# Following substitutions in a minibinder against a VOC domain-containing protein

The target was a VOC domain-containing protein from the Terrabacteria group.

Target sequence: MTTLKFHHIGRPVSLATIADNPATKYSSLFDMYSLDQQNDLTIPIELHAFGPNCSLDPLIQEQFHVAFTVDDIETALQGQEIIMSLYEPFKGYRCAMVLENGQPVELIETSLSEREIWGDGIFRNSVLYPDGDQR

Starting binder sequence: LKEKIKEAARQVAERFQERREREGDDDNEDLAEAIEDVLEWLESGSDDFAELNEKMMRLLEFAR

In silico complex, binder last:
């Protein structure tokens, strides 16, 4: 019995779509590029592009995902088909990805505020961005 | 979990609809069709999430 709260949409895009943006972040962990898309829909959207060496499940690379926050991620993962194992990309932010009837879903357990998640400063030397300021 | 995914997709479609009505984008037939396709999938009671993915990917191209 885990409460899910809609958090964001992840949207795969071509590398050309986001490569020119100076705010685009690169993860050597996954060979993945990410950009927080400013939009007028009041829905947080994160764009991802993937390099040829990306280790993530092909469905993650090809399909949008829906992300939900949960109170207890280990409970939320019970019985789920996990396609990206639980890890902590940033201090205070744990996540995993599961597959629900072919649809990728990200589950997030975090003590961070939305400002901290989408703002500056928490990504230095993180697991997801081990290279720090390589923007 | 399926119902939460559908709730999220509905929220996305409704935000695009609100933007379209607010900005007077009635002339954008591709956006209107993309919204309708998601809403129709949701109303159908379908569990074919591959179809949802195709429809949502097209809709999200309009996010800008």
């Amino acid at each position: 019995m885990t409460t899910l709260k809609f958090h964001h949409i992840g949207r795969p895009v071509s590398l050309a779509t986001i490569a020119d943006n100076p705010a685009t972040k690169y993860s050597s962990l996954f060979d993945m590029y990410s950009l927080d898309q400013q939009n007028d829909l009041t829905i947080p959207i994160e764009l991802h592009a993937f390099g040829p060496n990306c280790s993530l499940d092909p469905l993650i690379q090809e399909q949008f995902h829906v992300a939900f926050t949960v109170d207890d991620i280990e409970t939320a993962l019970q019985g789920q088909e996990i396609i990206m194992s639980l890890y902590e990309p940033f201090k205070g932010y744990r996540c995993a990805m599961v597959l629900e009837n072919g649809q990728p879903v990200e589950l997030i357990e975090t003590s961070l505020s939305e400002r901290e998640i989408w703002g500056d400063g928490i990504f230095r030397n993180s697991v997801l961005y081990p290279d720090g300021d390589q923007r | 979990l399926k119902e939460k995914i559908k709730e999220a997709a509905r929220q996305v479609a409704e935000r695009f609809q609100e933007r379209r009505e607010r900005e007077g984008d009635d002339d954008n037939e591709d956006l209107a069709e993309a919204i309708e396709d998601v809403l129709e999938w949701l109303e159908s009671g379908s569990d074919d999430f591959a179809e949802l993915n195709e429809k949502m990917m097209r809709l999200l191209e309009f996010a800008r």

All structures and all effects of sequence changes described here were predicted by computation rather than measured.

## 1. K2H, N53L and A63Y

In the starting binder, the first parent, K2 in helix 1 lay against target E100 and N101, and N53 in helix 3 against target Q63 and F64. A63, in the tail, grazed target Q37, L41 and I45. Checked in silico, the candidate looked like a downgrade and was discarded.

H2 hydrogen-bonded to target E100, L53 reached Q103, and Y63 hydrogen-bonded to N39. These added contacts did not explain the loss.

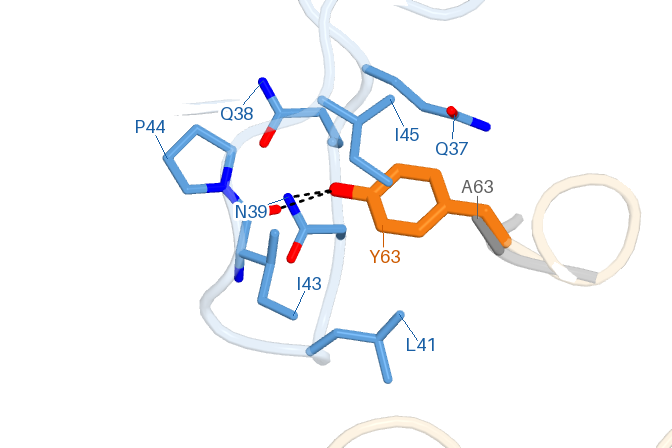
A63Y near target Q37, N39, L41 and I45, with the old side chain gray, the new one orange and target residues blue. The close-ups each come from a single predicted structure, whose polar contacts are dashed; the discussion ignores those that don't recur across predictions.

## 2. R15I, F16L and E23H

Along helix 1, R15 hydrogen-bonded to target L41 and T42, F16 rested on L41, and E23 sat near the like-charged D40. Assessed by the model, the candidate performed like the parent, which was retained.

I15 lost the hydrogen bonds but still touched target L41 and I43, L16 stayed on L41, and H23 only brushed D40. Relief of charge repulsion may have offset the lost bonds.

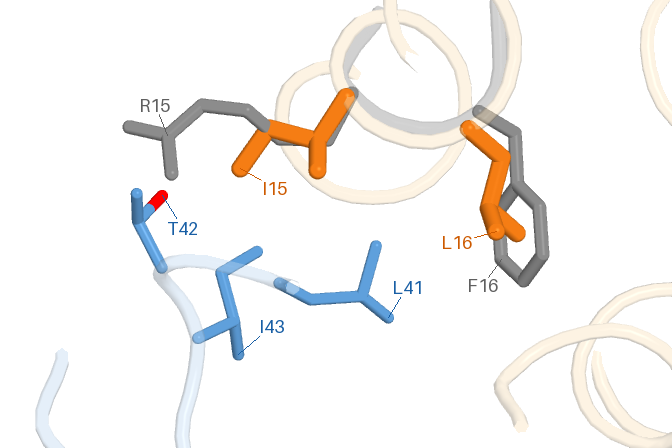
R15I and F16L beside target L41, T42 and I43.

## 3. M56L and L60D

In helix 3, M56 and L60 both contacted target F64, and L60 also met I9 and R11. This variant lost much of its predicted affinity and was dropped.

The model could not place it reliably on the target. Burying a charged aspartate against hydrophobic residues was a likely cause, although M56L was not tested separately.

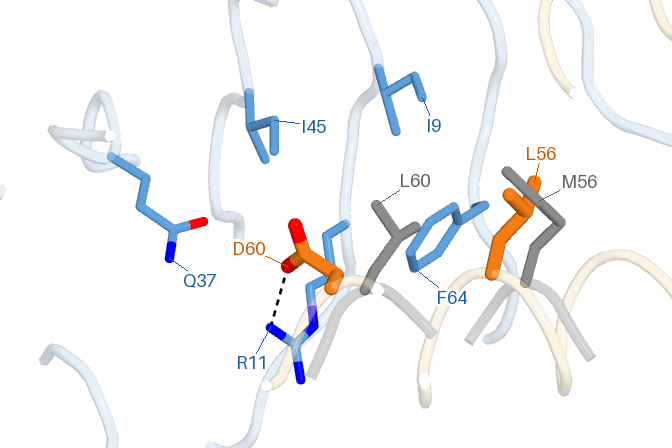
L60D and M56L with target I9, R11 and F64.

## 4. L1F, N53H and R64Q

The binder's N-terminal L1 touched target F68, E100 and V105, N53 lay against Q63 and F64, and the C-terminal R64 skimmed Q37, Q38 and N39. The model estimated that the substitutions left binding about the same, so the parent stayed.

F1 traded target F68 and V105 for L4, Q80, V98 and L107, perhaps an even exchange. H53 kept the same neighbours, and Q64 remained peripheral.

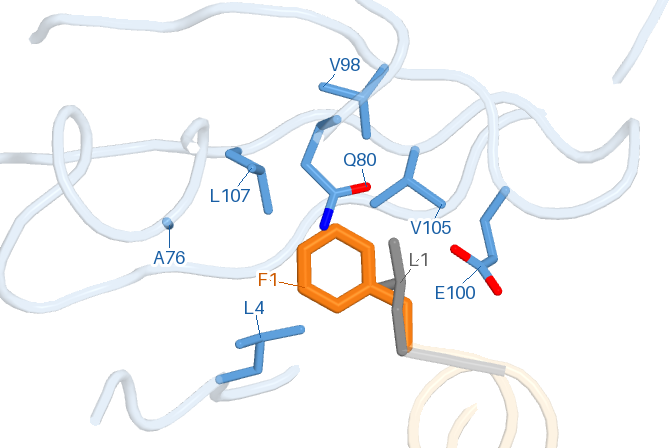
L1F among target L4, Q80, V98, E100 and L107.

## 5. L1M, K2E and Q11L

In the parent, L1 contacted target F68, E100 and V105, while in helix 1 K2 met E100 and N101, and Q11 met F6. The predicted outcome was a gain in binding, and this candidate became the parent.

M1 left target F68 and reached L4, V98 and L107 while keeping V105, as a flexible hydrophobic chain can. E2 hydrogen-bonded to target N101 despite the nearby negative E100, and L11 offered F6 a nonpolar partner. Binder A8 also gained contact with target V66, and N53 bonded to the backbone of target F64. Better hydrophobic packing plausibly helped, but no substitution was isolated.

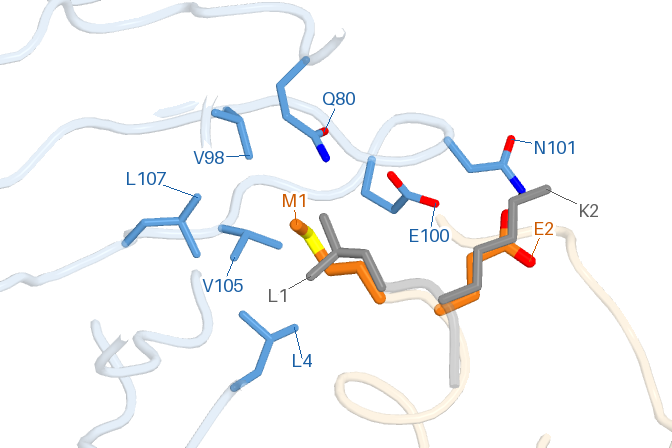
L1M and K2E with target L4, V98, E100, N101, V105 and L107.

## 6. D47H and N53K

Binder D47, in the loop before helix 3, hydrogen-bonded through its backbone to target N101. N53 bonded to target Q103 and the F64 backbone. In silico, the pair looked like a severe downgrade and was rejected.

No dependable bound structure emerged. A long, charged lysine may have fitted poorly where the compact asparagine had bonded, though D47H could have contributed.

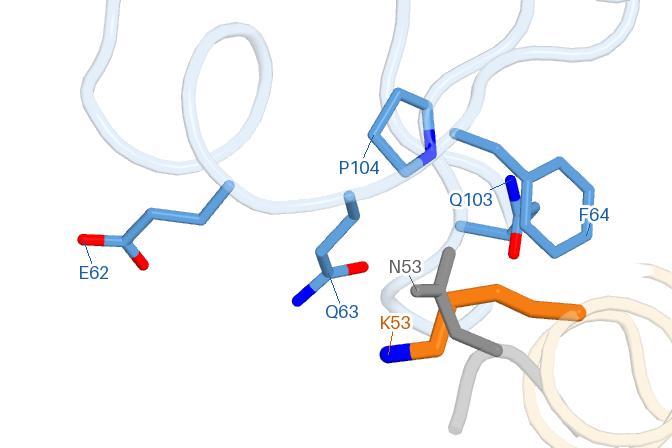
N53K near target Q63, F64 and Q103.

## 7. A8I and D47Y

A8 in helix 1 faced target F6 and V66, and the D47 backbone bonded to target N101. On computational assessment, the candidate matched the parent and was not adopted.

Y47 kept the bond, which needed no particular side chain. I8 additionally reached target I9 and F68, but binder V12 and L60 lost contact with I9, suggesting that the extra bulk merely redistributed the packing.

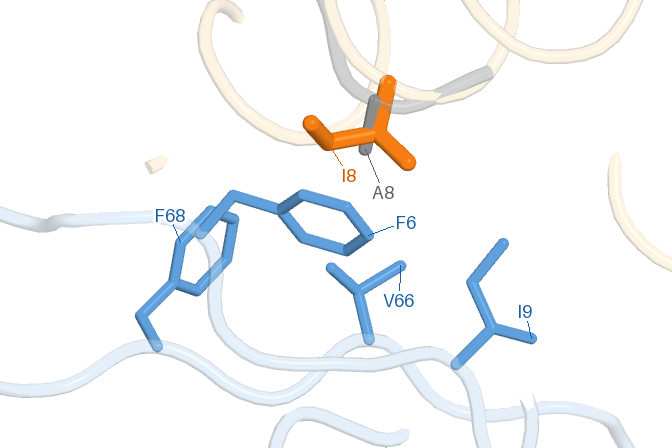
A8I facing target F6, I9, V66 and F68.

## 8. M1L and E2A

Binder M1 nestled among target L4, V98, E100, V105 and L107, and E2 hydrogen-bonded to N101. The variant lost predicted affinity, so the parent stood.

L1 returned to target F68, giving up L4, V98 and L107, and A2 lacked the N101 bond. Either loss could have mattered. Since L11 was still present, the result suggested that the first two positions had contributed to the gain in candidate 5.

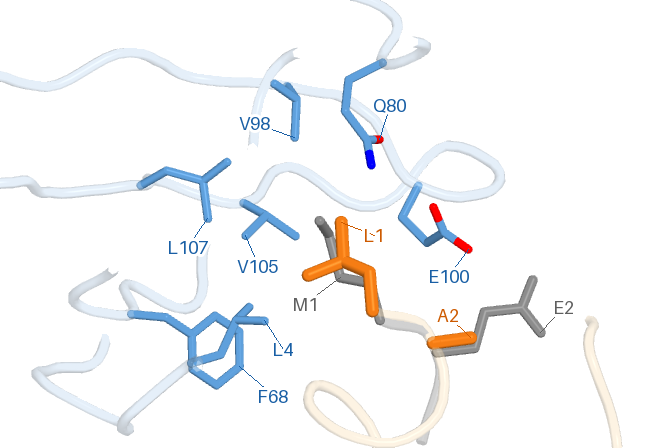
M1L and E2A with target L4, F68, V98, E100 and L107.

## 9. F16Q, E33R and A63V

Binder F16 rested on target L41, E33 in helix 2 had no stable target partner, and the A63 backbone hydrogen-bonded to target Q37. The model estimated that these substitutions greatly diminished binding, and they were set aside.

The binder's placement was too uncertain to read contacts. A polar glutamine may have been a poor partner for target L41, but the three effects could not be separated.

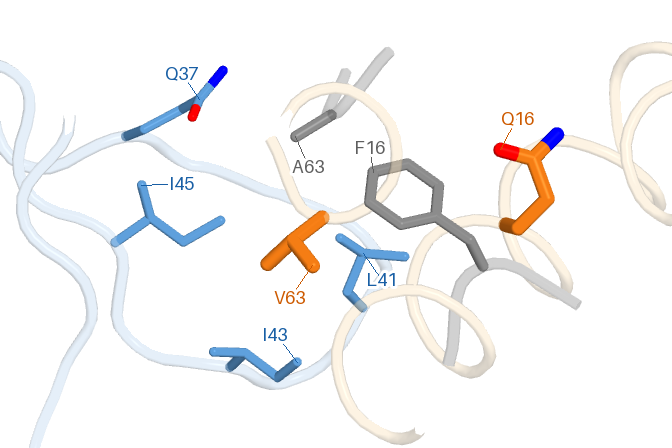
A63V and F16Q, laid onto the parent's pose, near target Q37, L41, I43 and I45.

## 10. I5H and M57I

I5 in helix 1 pressed against target E100, Q103 and V105, and M57 in helix 3 against P12, Q63 and F64. The computed outcome was a large loss of binding, leaving the parent in place.

H5 touched target V66 and Q103, while I57 hardly reached E62 and F64. The binder also lost its D47 bond to target N101 and its L60 contact with I9. A more polar residue at 5 and a shorter, branched one at 57 probably loosened the fit.

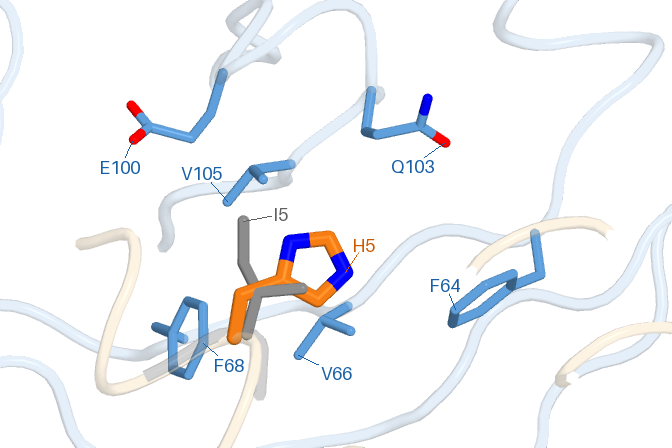
I5H among target V66, E100, Q103 and V105.

## 11. D30E and A63V

D30 in helix 2 made no lasting target contact, and the A63 backbone bonded to target Q37. Checked by computation, the candidate looked like an upgrade and became the parent.

V63 settled against target Q37, N39 and I45, and binder R64 gained a backbone-to-backbone hydrogen bond with target D40. The compact hydrophobic valine may have seated the tail. E30 still had no steady partner, though an indirect contribution remained possible. The result also made A63V an unlikely sole cause of the loss in candidate 9.

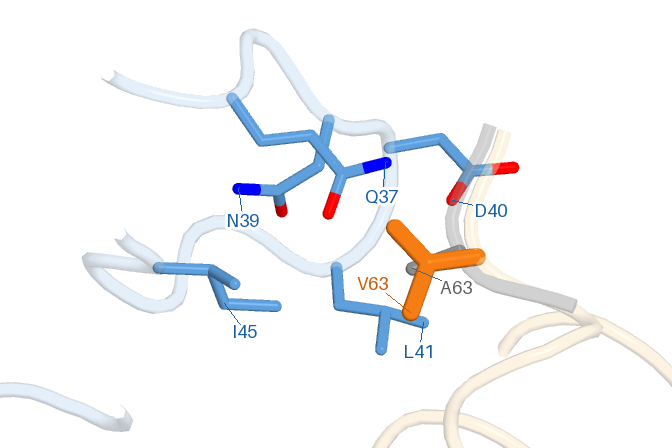
A63V beside target Q37, N39, D40 and I45.

## 12. F16Q, N28D and A32G

Binder F16 contacted target L41, whereas loop residue N28 and A32 in helix 2 had no consistent target contacts. The variant was predicted to lose considerable affinity and was discarded.

Q16 no longer held target L41, and D28 and G32 gained no partners. Binder M1 lost target L107, and R64 lost a salt bridge with D40. Removing the hydrophobic contact probably hurt, and glycine may also have destabilized helix 2.

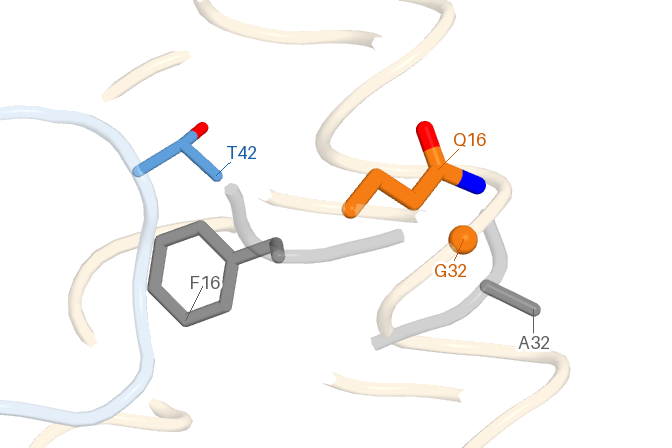
F16Q and A32G with target T42, the parent laid onto the candidate's pose.

## 13. F16Q and E43D

In the parent, F16 lay on target L41, and E43 in helix 2 did not steadily engage the target. By the model's estimate, binding fell sharply, so the parent was kept.

No trustworthy pose was found. All three candidates carrying F16Q had fared badly, whereas the one with F16L had held level. This pointed to a need for hydrophobicity at position 16, although F16Q was never tested alone.

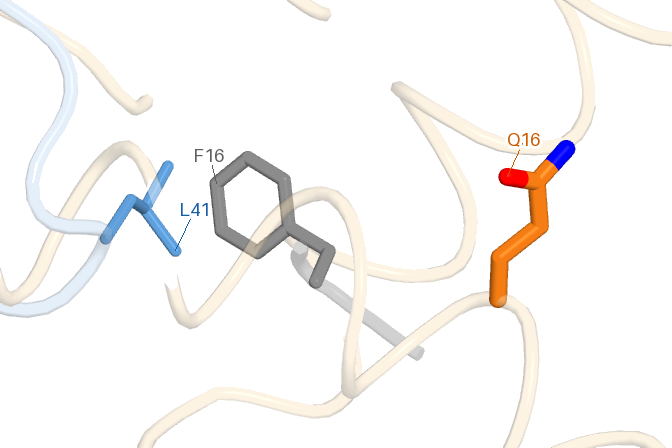
F16Q, laid onto the parent's pose, beside target L41.

## 14. E29I and F62H

Neither E29 in helix 2 nor F62 in helix 3 made persistent contact with the target. The in silico check indicated a major downgrade, and the candidate was dropped.

It could not be docked with confidence, and the parent's contacts offered no explanation. One possibility was that F62 supported the binder's own fold in a way that the more polar histidine could not.

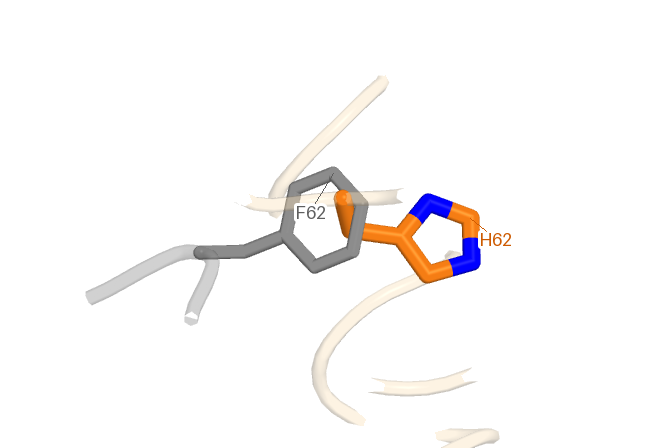
F62H, laid onto the parent's pose, with no target residue close enough to draw.

## 15. E2V and E33Q

Binder E2 sat against target E100 and hydrogen-bonded to N101, while E33 had no regular target partner. When assessed, the candidate was predicted to perform like the parent, which stayed.

V2 touched target E100 without repulsion but lacked the N101 bond, and Q33 remained unengaged. Binder L52 gained contact with target F64, while D47 and N53 lost their bonds to N101 and Q103, respectively. Gains and losses apparently cancelled.

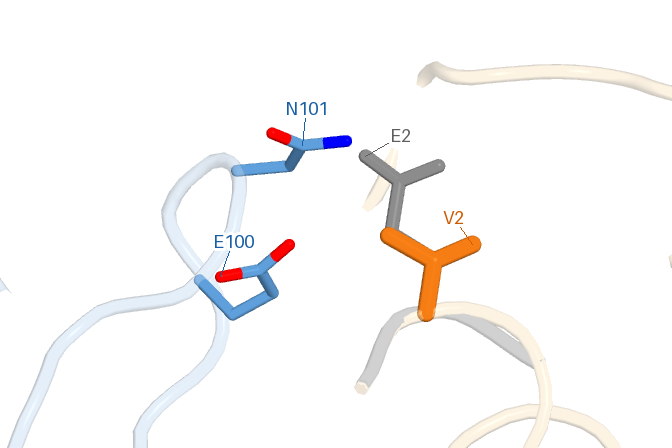
E2V next to target E100 and N101.

## 16. D25L and E29I

Binder D25, in the loop after helix 1, and E29, in helix 2, both lacked stable target contacts. The variant kept its predicted affinity but did not replace the parent.

Neither new side chain engaged the target, so the added hydrophobicity presumably had nothing to bind. Tolerance of E29I here made F62H the likelier cause of the loss in candidate 14.

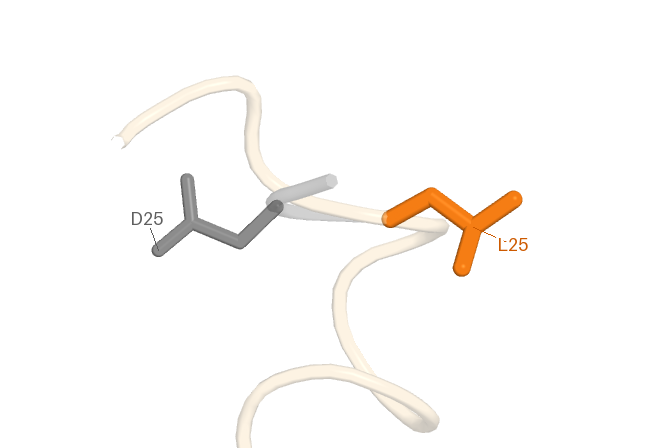
D25L, with no target residue near enough to show.

## 17. K4R and F49W

K4 in helix 1 lay along target L4 and F68, and F49 in helix 3 touched N101 and Q103. The model estimated no real change in binding, and the parent was retained.

R4 kept the same partners, as suited a conservative exchange, while W49 touched only target N101. Binder I5 gained target F68, but D47 lost its bond to N101 and N53 its bond to the F64 backbone. The larger side chains seemed to rearrange contacts without net benefit.

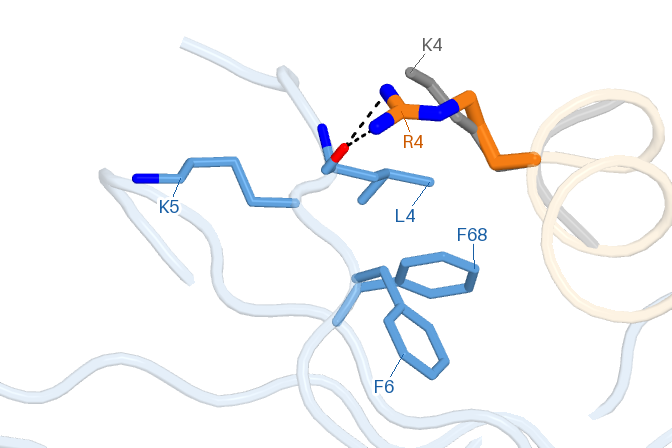
K4R alongside target L4, K5, F6 and F68.

## 18. E2A and V63P

Binder E2 contacted target E100 and N101, and V63 sat against Q37, N39 and I45. The predicted outcome was a large loss of binding, and the candidate was rejected.

The binder shifted on the target, with A2 scarcely meeting E100 and P63 disengaged. Binder R19 lost its salt bridge to target D40, and D47 its bond to N101. Proline's constrained backbone may have unseated the tail, although E2A, also present in candidate 8, could have shared the blame.

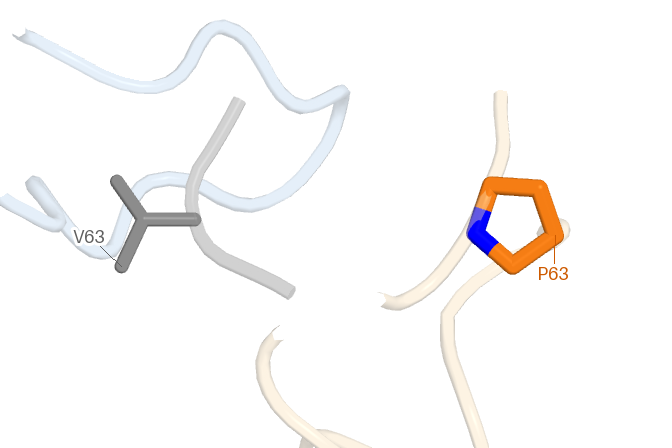
V63P, with the parent laid onto the candidate's pose and no target residue close enough to draw.

## The best design and what the target favored

Candidate 11 was the best design overall. It carried L1M, K2E, Q11L, D30E and A63V, had a confidently modelled interface, and was predicted to bind far better than the starting binder.

Final binder sequence: MEEKIKEAARLVAERFQERREREGDDDNEELAEAIEDVLEWLESGSDDFAELNEKMMRLLEFVR

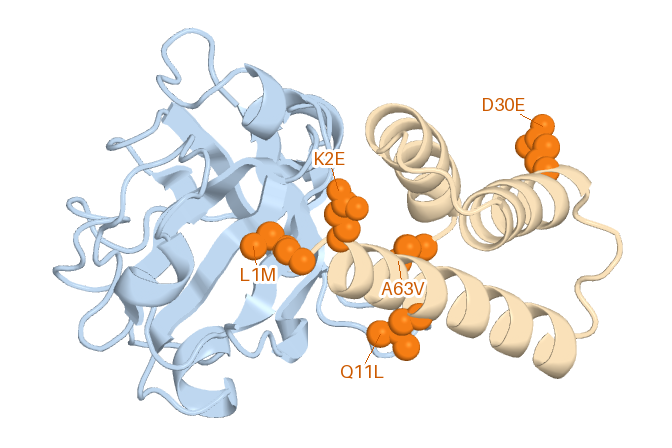
The final complex, with the target pale blue, the binder pale orange and side chains that differ from the start as orange spheres.

The predictions favored a largely hydrophobic interface carried by helices 1 and 3 and both ends of the binder. At the N terminus, they favored a flexible methionine reaching target L4, V98, V105 and L107. Along helix 1, the best design placed nonpolar I5 on target V105, A8 and L11 on F6, V12 on I9 and I43, and F16 on L41, where leucine also appeared acceptable.

In helix 3, the favored arrangement gathered hydrophobic M56, M57 and L60 around target F64, with a neutral, polar N53 supplying hydrogen bonds. Compact V63 lay against target Q37, N39 and I45, while binder R19 and R64 paired with the negative charge of target D40.

Although substitutions were always tested in groups, the predictions argued against polar or charged replacements at binder positions 5, 16, 60 and 62, and against lysine at 53 or proline at 63. Extra bulk at 8 or 49 and hydrophobic residues away from the interface brought no predicted benefit.